# Pairing a minibinder with the strand edge of FadM

The edge of a β-strand poses a particular chemical problem. Its backbone offers hydrogen bonds to almost any strand that lines up with it, so selectivity has to come from side chains. On the long-chain acyl-CoA thioesterase FadM from Candidatus Cloacimonadota, such a strand lies beside a helix and loops that mix polar and nonpolar groups.

Target sequence: MIFEFRKRIYGYECDVYGHLNNANYLQILECARSEAMLEMDMSITRMRERNLQIFIRSFSLDYRKAIDLEEVIIVRSWYDKLTRVKGHWIQEILNSRQELCFRAEMIVVFASEGRSQRLPQDVYELFLSYKEPASDADPER

Starting minibinder, 73 residues: MARRRFVERLPSSDLRDLISRMASHGEFTVKIEIEGDGLVVIEVKGSEEFIKYVEAKFRDFFRRLRERRRASS

Folding the sequences together gives this model.
Amino acid sequence: MIFEFRKRIYGYECDVYGHLNNANYLQILECARSEAMLEMDMSITRMRERNLQIFIRSFSLDYRKAIDLEEVIIVRSWYDKLTRVKGHWIQEILNSRQELCFRAEMIVVFASEGRSQRLPQDVYELFLSYKEPASDADPER
Amino acid sequence: MARRRFVERLPSSDLRDLISRMASHGEFTVKIEIEGDGLVVIEVKGSEEFIKYVEAKFRDFFRRLRERRRASS
Repeated sequence: MIFEFRKRIYGYECDVYGHLNNANYLQILECARSEAMLEMDMSITRMRERNLQIFIRSFSLDYRKAIDLEEVIIVRSWYDKLTRVKGHWIQEILNSRQELCFRAEMIVVFASEGRSQRLPQDVYELFLSYKEPASDADPER
Repeated sequence: MARRRFVERLPSSDLRDLISRMASHGEFTVKIEIEGDGLVVIEVKGSEEFIKYVEAKFRDFFRRLRERRRASS
């Protein structure tokens, strides 16, 4: 499943030139991931009740096109790889003209009480049911 | 296209602050790996002009971070 999160960009999120500040992209991505988890009925709050945490081990940020003040963006979020110990998240930001402005790729790991943990079977099966197929294209091309 | 690699011990708050200081003009890529001991590997790819800018900004940022550490010892 490809999750979508729609948001308008406001002045407090921008630099002095009226473009979305580069660090605020990360905050918007986090909101989009949180909304996706709510849609899966496994919110961050429910994860915490089960003593489950998700940490980002690495991320690649590709800034392609500036996003302007008052632009309405769509954040597209999905994962194409999932094991009981880690996942590969992809997030893209499109502007109102459907142009790809930003792409992020993230390796996330599952943990409990600060230690690596395998997802419980029910959580793993739930997350697996929303996974996109892996791309046939080499990510390194 | 040029690239530059940095290796530095950074708390997460300093990493976010570092990212906020990069200009958003033109295309660029930032890759970040977080080691278990707080060591962060940062690779930046972009135009030669952008890489020169990032090198200057990161050099200044890391210098200030080291000065802050000495002042707190």

All structures here are computer models, and every statement about binding is a prediction drawn from them, not a measurement.

At the start, the binder's second strand, from Phe28 to Ile34, pairs with the target strand from Tyr63 back to Arg57. The binder's first helix and the following loop face target Asn22, Ala23 and Gln27. Each design is compared with the parent, the best sequence up to that point. Mutations are always in the binder.

## Design 1: F28R+I32L

Binder Phe28 and Ile32 pair through their backbones with target Tyr63 and Phe59, respectively, and rest against those same residues. The F28R+I32L variant shows sharply reduced predicted binding. No reliable binding pose emerges. Trading an aromatic ring for a charge is the likelier cause, since I32L is conservative, but the two are not tested apart.

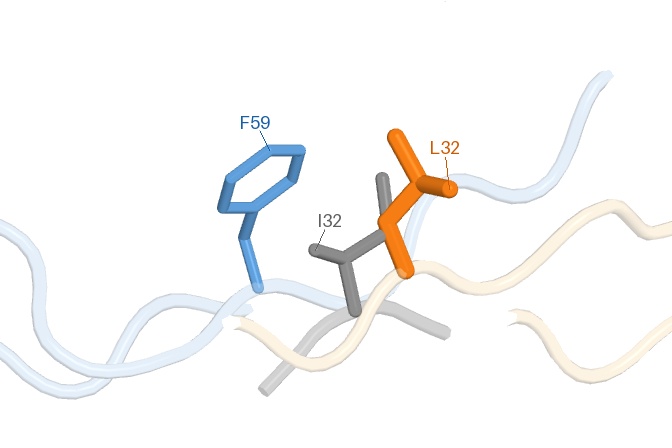
I32L overlaid on the parent's pose beside target Phe59, with the old side chain gray, the new one orange and target residues blue. Here and below, any dashes link polar atoms that lie close in one sampled model; the text counts only contacts that most of the models share.

## Design 2: R16N+A23P+I32M

Binder Arg16 hydrogen-bonds to target Gln27, Ala23 grazes target Asn22, and Ile32 lies against target Phe59. Should these mutations be made, recognition of the target is predicted to continue essentially unaltered. Asn16 settles against target Ala23, while Pro23 forms a backbone hydrogen bond to target Asn22 and Ser24 bonds to target Asp15. Met32 keeps isoleucine's contacts, suggesting that the position accepts another nonpolar shape. The parent stays.

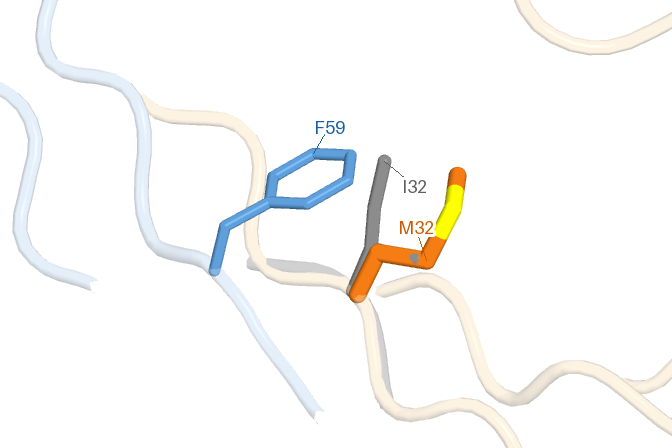
I32M next to target Phe59.

## Design 3: K31Y+I32Q+I34D

Binder Lys31 leans on target Ser60, while Ile32 and Ile34 pair with target Phe59 and Arg57. With these three mutations, predicted affinity falls far below the parent's. The model cannot place the binder with confidence. Two nonpolar strand residues have become polar, and aspartate favors strands poorly, so the pairing edge may be disrupted.

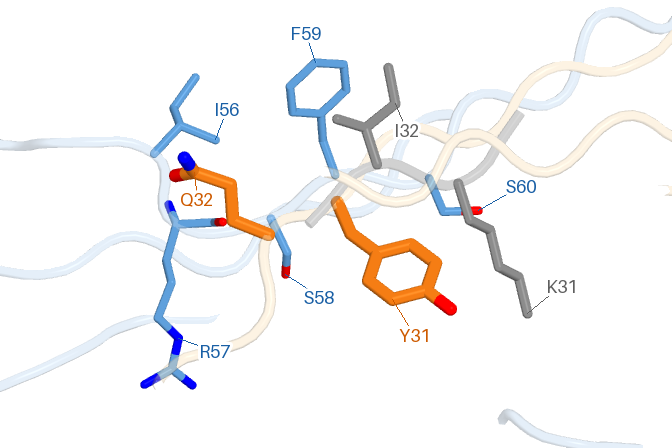
K31Y and I32Q overlaid on the parent's pose, with target Ile56 through Ser60.

## Design 4: I34F

Binder Ile34 holds target Arg57 through a backbone hydrogen bond alone. The binder bearing I34F is predicted to engage the target more tightly than the parent does. Phe34 retains that bond and adds packing against target Ile56, Arg57 and Phe59, while Ser20 gains a backbone hydrogen bond to target Asn21. The larger ring probably covers nonpolar surface that isoleucine cannot reach. This design becomes the parent.

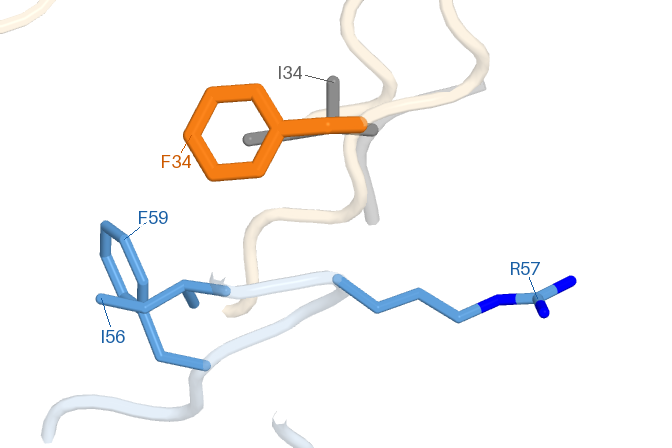
I34F among target Ile56, Arg57 and Phe59.

## Design 5: S24Q+E27D+F34H

Binder Ser24 brushes target Asn22, Glu27 rests on target Arg64, and Phe34 sits against target Ile56, Arg57 and Phe59. The S24Q+E27D+F34H variant shows reduced binding in the model and is dropped. Gln24 meets target Asn22, but Asp27 hardly reaches target Arg64, and His34 keeps only its backbone bond. A smaller, more polar ring is plausibly a poor substitute for phenylalanine, although the loop mutations may contribute.

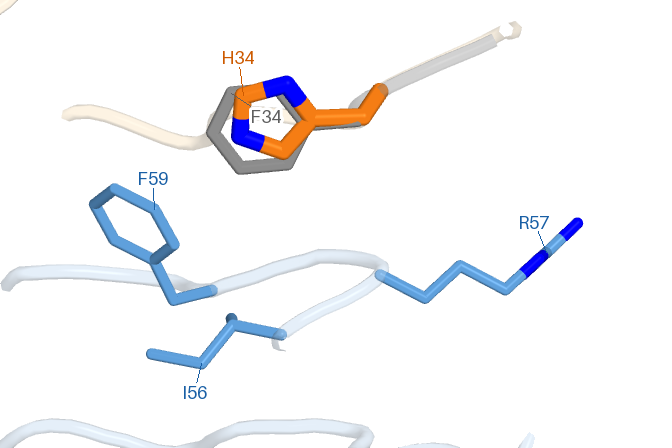
F34H with target Ile56, Arg57 and Phe59.

## Design 6: S24T+E27P+V30I

Binder Ser24 and Glu27 lie by target Asn22 and Arg64, and Val30 pairs with the backbone of target Leu61. Should all three be replaced, recognition is expected to improve. Thr24 makes a backbone hydrogen bond to target Asn22, and the unmutated His25 now nestles against target His19 and Ala66. Ile30 keeps the pairing, while Pro27 and Lys31 have little contact. Proline may steady the loop in a useful shape, though no mutation is isolated. All three carry forward.

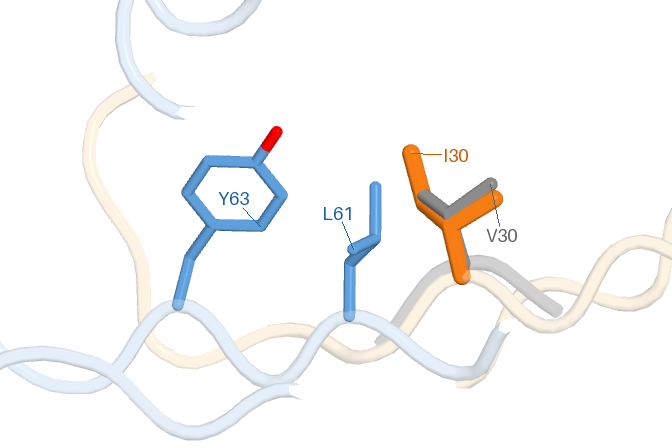
V30I beside target Leu61 and Tyr63.

## Design 7: R16L+K31D

In this parent, binder Arg16 only skims target Ala23, Leu26 and Gln27, and Lys31 skims target Phe59 and Ser60. With R16L+K31D, computed affinity increases. Leu16 packs against target Leu26, and Asp31 contacts target Ser60 and hydrogen-bonds to it. Ile30 also reaches target Tyr63, while Thr29 loses its bond to target Asp62. Shorter side chains matched to their neighbors seem to serve better than two loosely engaged cations. The pair is kept.

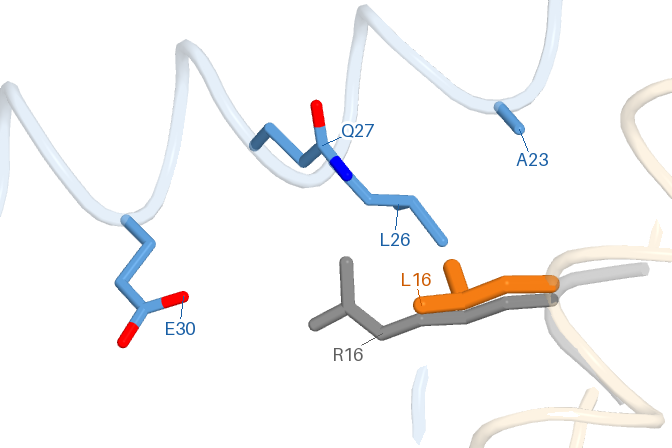
R16L near target Ala23, Leu26, Gln27 and Glu30.

## Design 8: I30S+I32V+E33Q

Binder Ile30 pairs with target Leu61 and touches target Tyr63, Ile32 pairs with target Phe59, and Glu33 rests on target Ser58. The binder bearing these mutations is predicted to engage the target far less tightly than the parent does. Val32 and Gln33 still meet their partners, but Ser30 keeps only its backbone bond. Thr24 and His25 also lose their hydrogen bonds to the target. Removing nonpolar bulk at position 30 is the likeliest culprit. The parent stays.

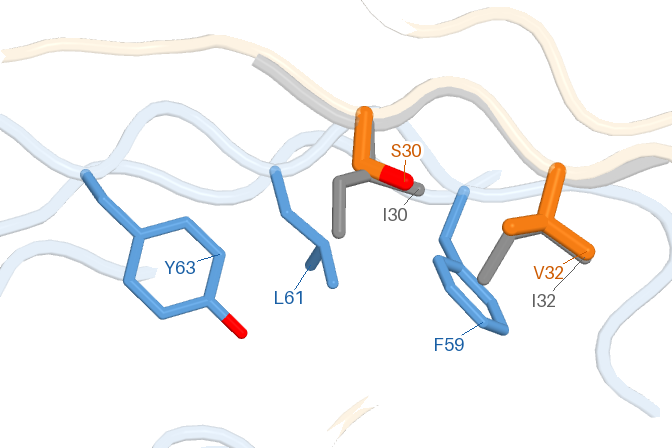
I30S and I32V opposite target Phe59, Leu61 and Tyr63.

## Design 9: P11K+S20G+I32L

Binder Pro11 has no lasting target contact, Ser20 makes a backbone hydrogen bond to target Asn21, and Ile32 pairs with target Phe59. The P11K+S20G+I32L variant shows improved predicted binding and becomes the parent. Lys11 stays clear of the target, and Gly20 preserves the bond. Leu32 packs against target Phe59 and Ile30 against target Leu61, although Asp31 and Glu33 pack less. Better nesting of the nonpolar side chains may explain the gain. Leucine is evidently tolerated here, which points further to F28R in design 1.

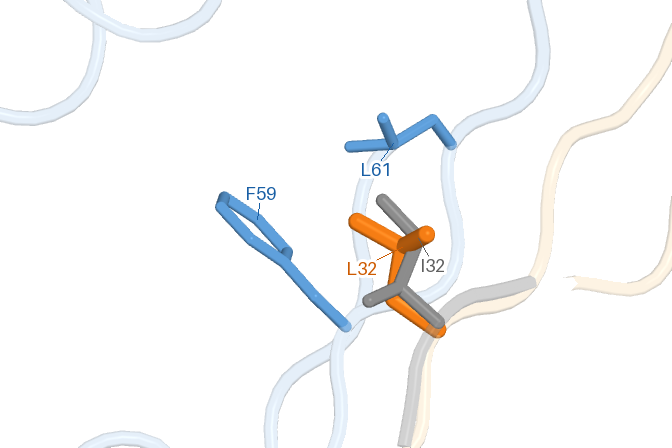
I32L alongside target Phe59 and Leu61.

## Design 10: H25D

Binder His25 hydrogen-bonds to target Asp15 and lies against target His19 and Ala66. Should H25D be made, predicted recognition remains about the same. Asp25 brings a like charge close to target Asp15 but forms a hydrogen bond to target His19. The new bond may offset the repulsion. The parent keeps histidine.

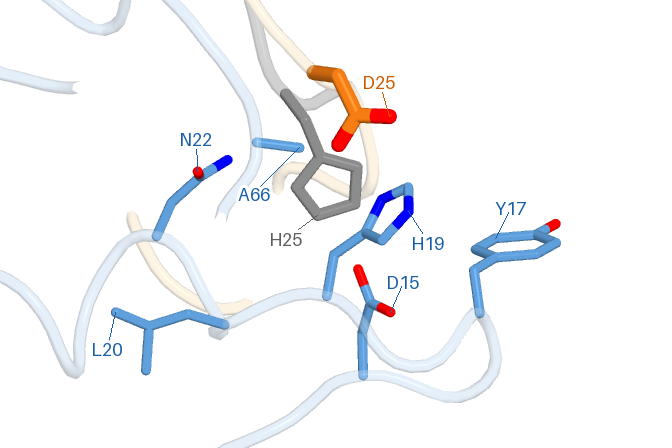
H25D amid target Asp15, Tyr17, His19, Leu20, Asn22 and Ala66.

## Design 11: S12R+A23P

Neither binder Ser12 nor Ala23 has a persistent target contact. With S12R+A23P, modeled affinity roughly matches the parent's. Arg12 forms a salt bridge with target Glu30, and Pro23 a backbone bond to target Asn22. Thr24 shifts from target Asn22 to Asp15 and His19, and His25 loses its packing. The gains and losses may cancel, and an exposed salt bridge often adds little because water competes for both charges. Neither mutation is kept.

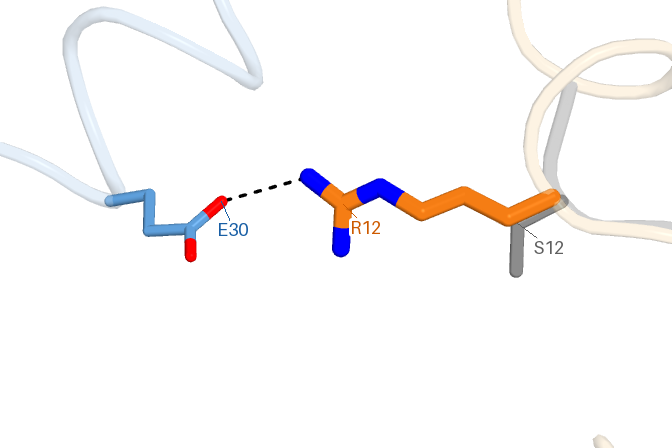
S12R and target Glu30.

## Design 12: L16F+M22F+F34I

Binder Leu16 sits on target Leu26, Met22 grazes target Asn22, and Phe34 contacts target Ile56 and bonds to target Arg57. The binder bearing these mutations is expected to engage the target less tightly than the parent does. Phe16 moves to target Ala23 and Gln27, and Phe22 makes a backbone bond to target Asn22. Despite some new packing elsewhere, Ile34 no longer reaches target Ile56, and Thr24 and His25 lose contacts. Reversing I34F probably accounts for part of the decline. The parent stays.

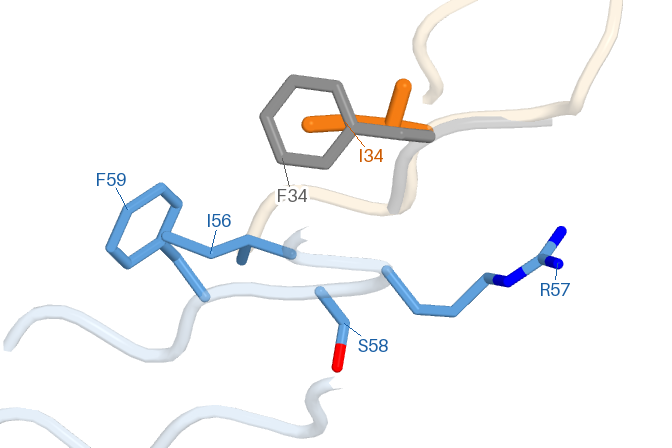
F34I beside target Ile56, Arg57, Ser58 and Phe59.

## Design 13: F58L

Binder Phe58, in the second helix, makes no steady contact with the target. The F58L variant shows reduced computed binding and is set aside. Leu58 is likewise out of contact, and Thr29 regains its hydrogen bond to target Asp62. The contacts do not explain the loss; phenylalanine may support the binder's own fold.

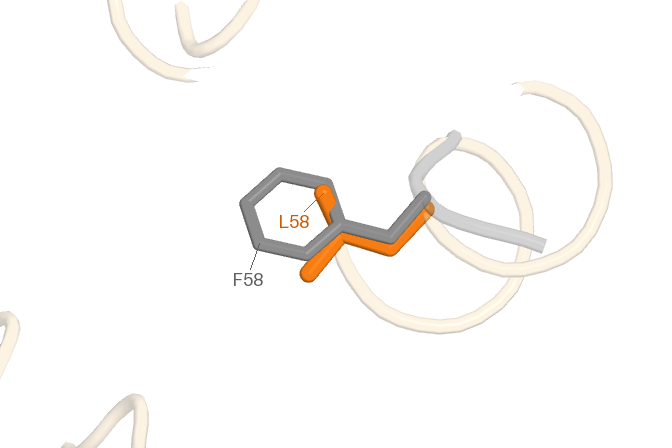
F58L, with no target residue near enough to be drawn.

## Design 14: G20A+I30V+E35H

Binder Gly20 makes a backbone bond to target Asn21, Ile30 pairs and packs with target Leu61, and Glu35 just touches target Arg57. Should these mutations be made, recognition is predicted to deteriorate. Ala20 loses the bond, His35 makes no stable contact, and Val30 still meets target Leu61. Thr24 and His25 give up contacts too, as they do with Ser30, hinting that bulk at position 30 helps seat the loop. Serine and glycine both allow the bond at position 20, so size alone cannot explain its loss. The parent stays.

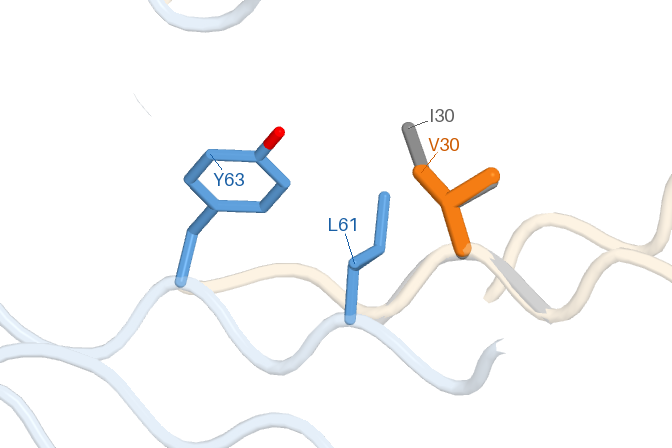
I30V with target Leu61 and Tyr63.

## Design 15: L16M+I30L

Binder Leu16 and Ile30 rest against target Leu26 and Leu61, respectively. With L16M+I30L, predicted affinity is level with the parent's. Met16 spreads over target Ala23, Leu26 and Gln27, Leu30 keeps isoleucine's contacts, and Asp31 regains packing with target Ser60. Both positions appear to accept aliphatic side chains of similar size. Neither mutation is adopted.

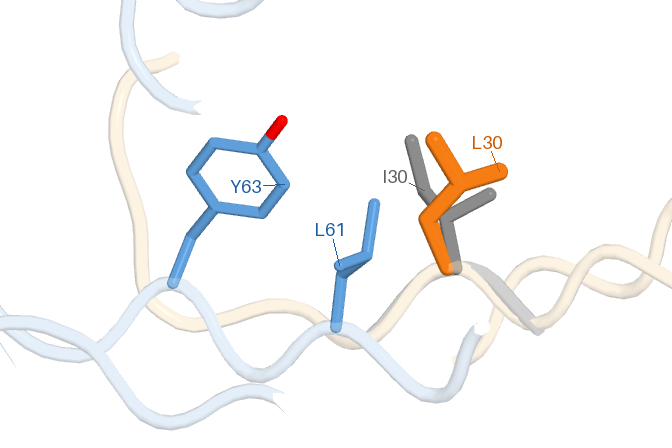
I30L facing target Leu61 and Tyr63.

## Design 16: V41I

Binder Val41 lies in the third strand, without a lasting target contact. The binder bearing V41I is predicted to engage the target about as tightly as the parent does. Ile41 also stays off the interface, where the fold presumably absorbs an extra methylene group. Valine is retained.

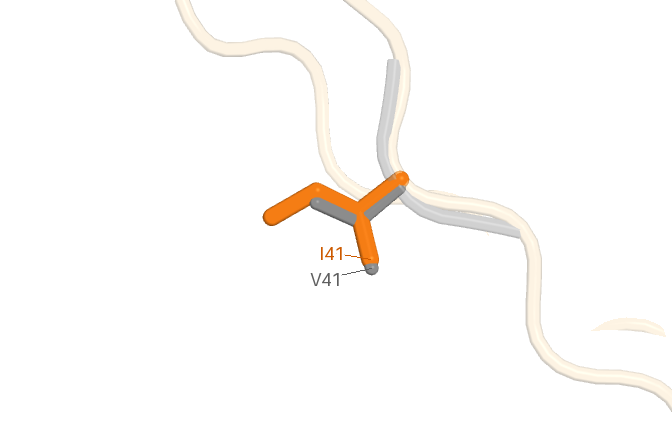
V41I, with no target residue close enough to be drawn.

## Design 17: H25D+V41I

Binder His25 contacts target Asp15, His19 and Ala66, while Val41 is off the interface. The H25D+V41I variant shows essentially unchanged predicted binding. Asp25 again sits near target Asp15 and bonds to target His19, this time also packing against target His19 and Ala66. Ile41 makes no steady contact. Two individually neutral mutations remain neutral together, and the parent stays.

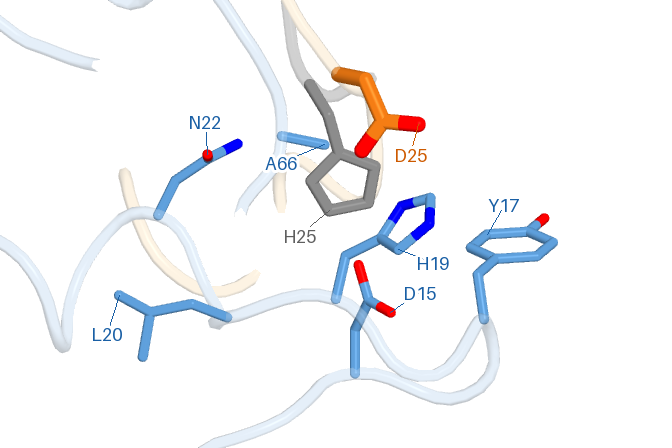
H25D surrounded by target Asp15, Tyr17, His19, Leu20, Asn22 and Ala66.

## Design 18: I19V+H25L+D31E

Binder Ile19 lies against target Asn22 and Ala23, His25 hydrogen-bonds to target Asp15, and Asp31 to target Ser60. Should these mutations be made, recognition is expected to weaken. Val19 reaches only target Asn22, Leu25 has no steady contact, and Glu31 touches target Ser60 without a hydrogen bond. Thr24 also loses its bond to target Asn22. Several small losses probably add up, and the design is dropped.

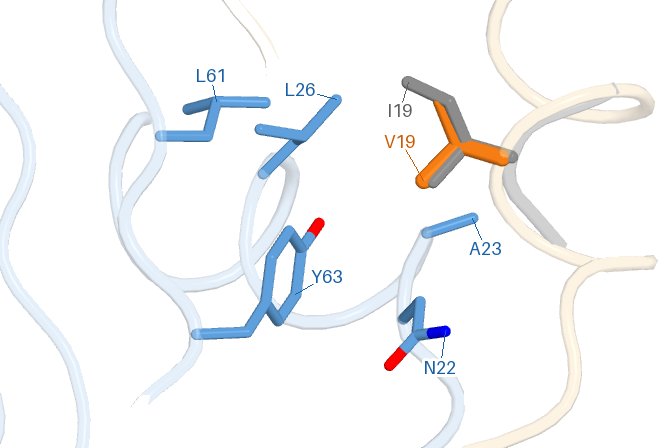
I19V near target Asn22, Ala23, Leu26, Leu61 and Tyr63.

## What FadM wants from a binder

The best overall is design 9, which carries P11K+R16L+S20G+S24T+E27P+V30I+K31D+I32L+I34F. Its interface is modeled with confidence, and its predicted binding is far stronger than the starting design's.

Final sequence: MARRRFVERLKSSDLLDLIGRMATHGPFTIDLEFEGDGLVVIEVKGSEEFIKYVEAKFRDFFRRLRERRRASS

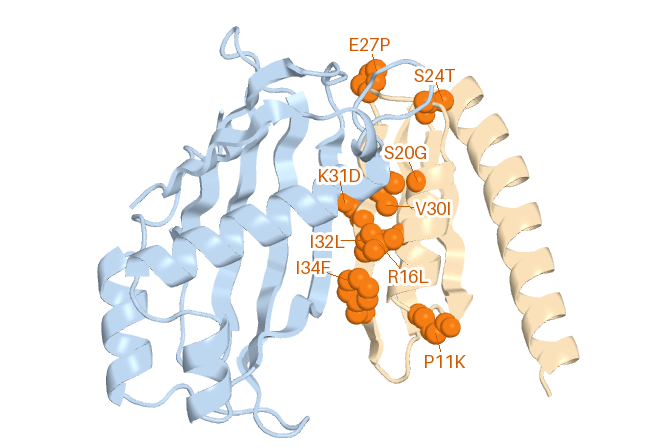
The final complex, with the target pale blue, the binder pale orange and side chains that differ from the start as orange spheres.

The predictions favor a paired strand with nonpolar side chains at alternating binder positions. These are Phe28 against target Tyr63, isoleucine or leucine at 30 against target Leu61, leucine or a similar residue at 32 against target Phe59, and Phe34 against target Ile56. I34F is the only gain traced to a single mutation. Between these residues, a short hydrogen-bonding side chain such as Asp31 suits target Ser60.

Beside the strand, the models favor leucine or methionine at binder position 16 for target Leu26, and Ile19 over target Asn22 and Ala23. Gly20 and Thr24 supply backbone bonds to target Asn21 and Asn22. Position 25 appears to want a polar side chain, histidine or aspartate, near target Asp15 and His19.

The predictions argue against polar or charged residues at binder positions 28, 30, 32 and 34, and against shrinking 30 or 34, though this evidence comes mostly from combined mutations. They also favor keeping binder Phe58, even though it makes no steady contact with the target.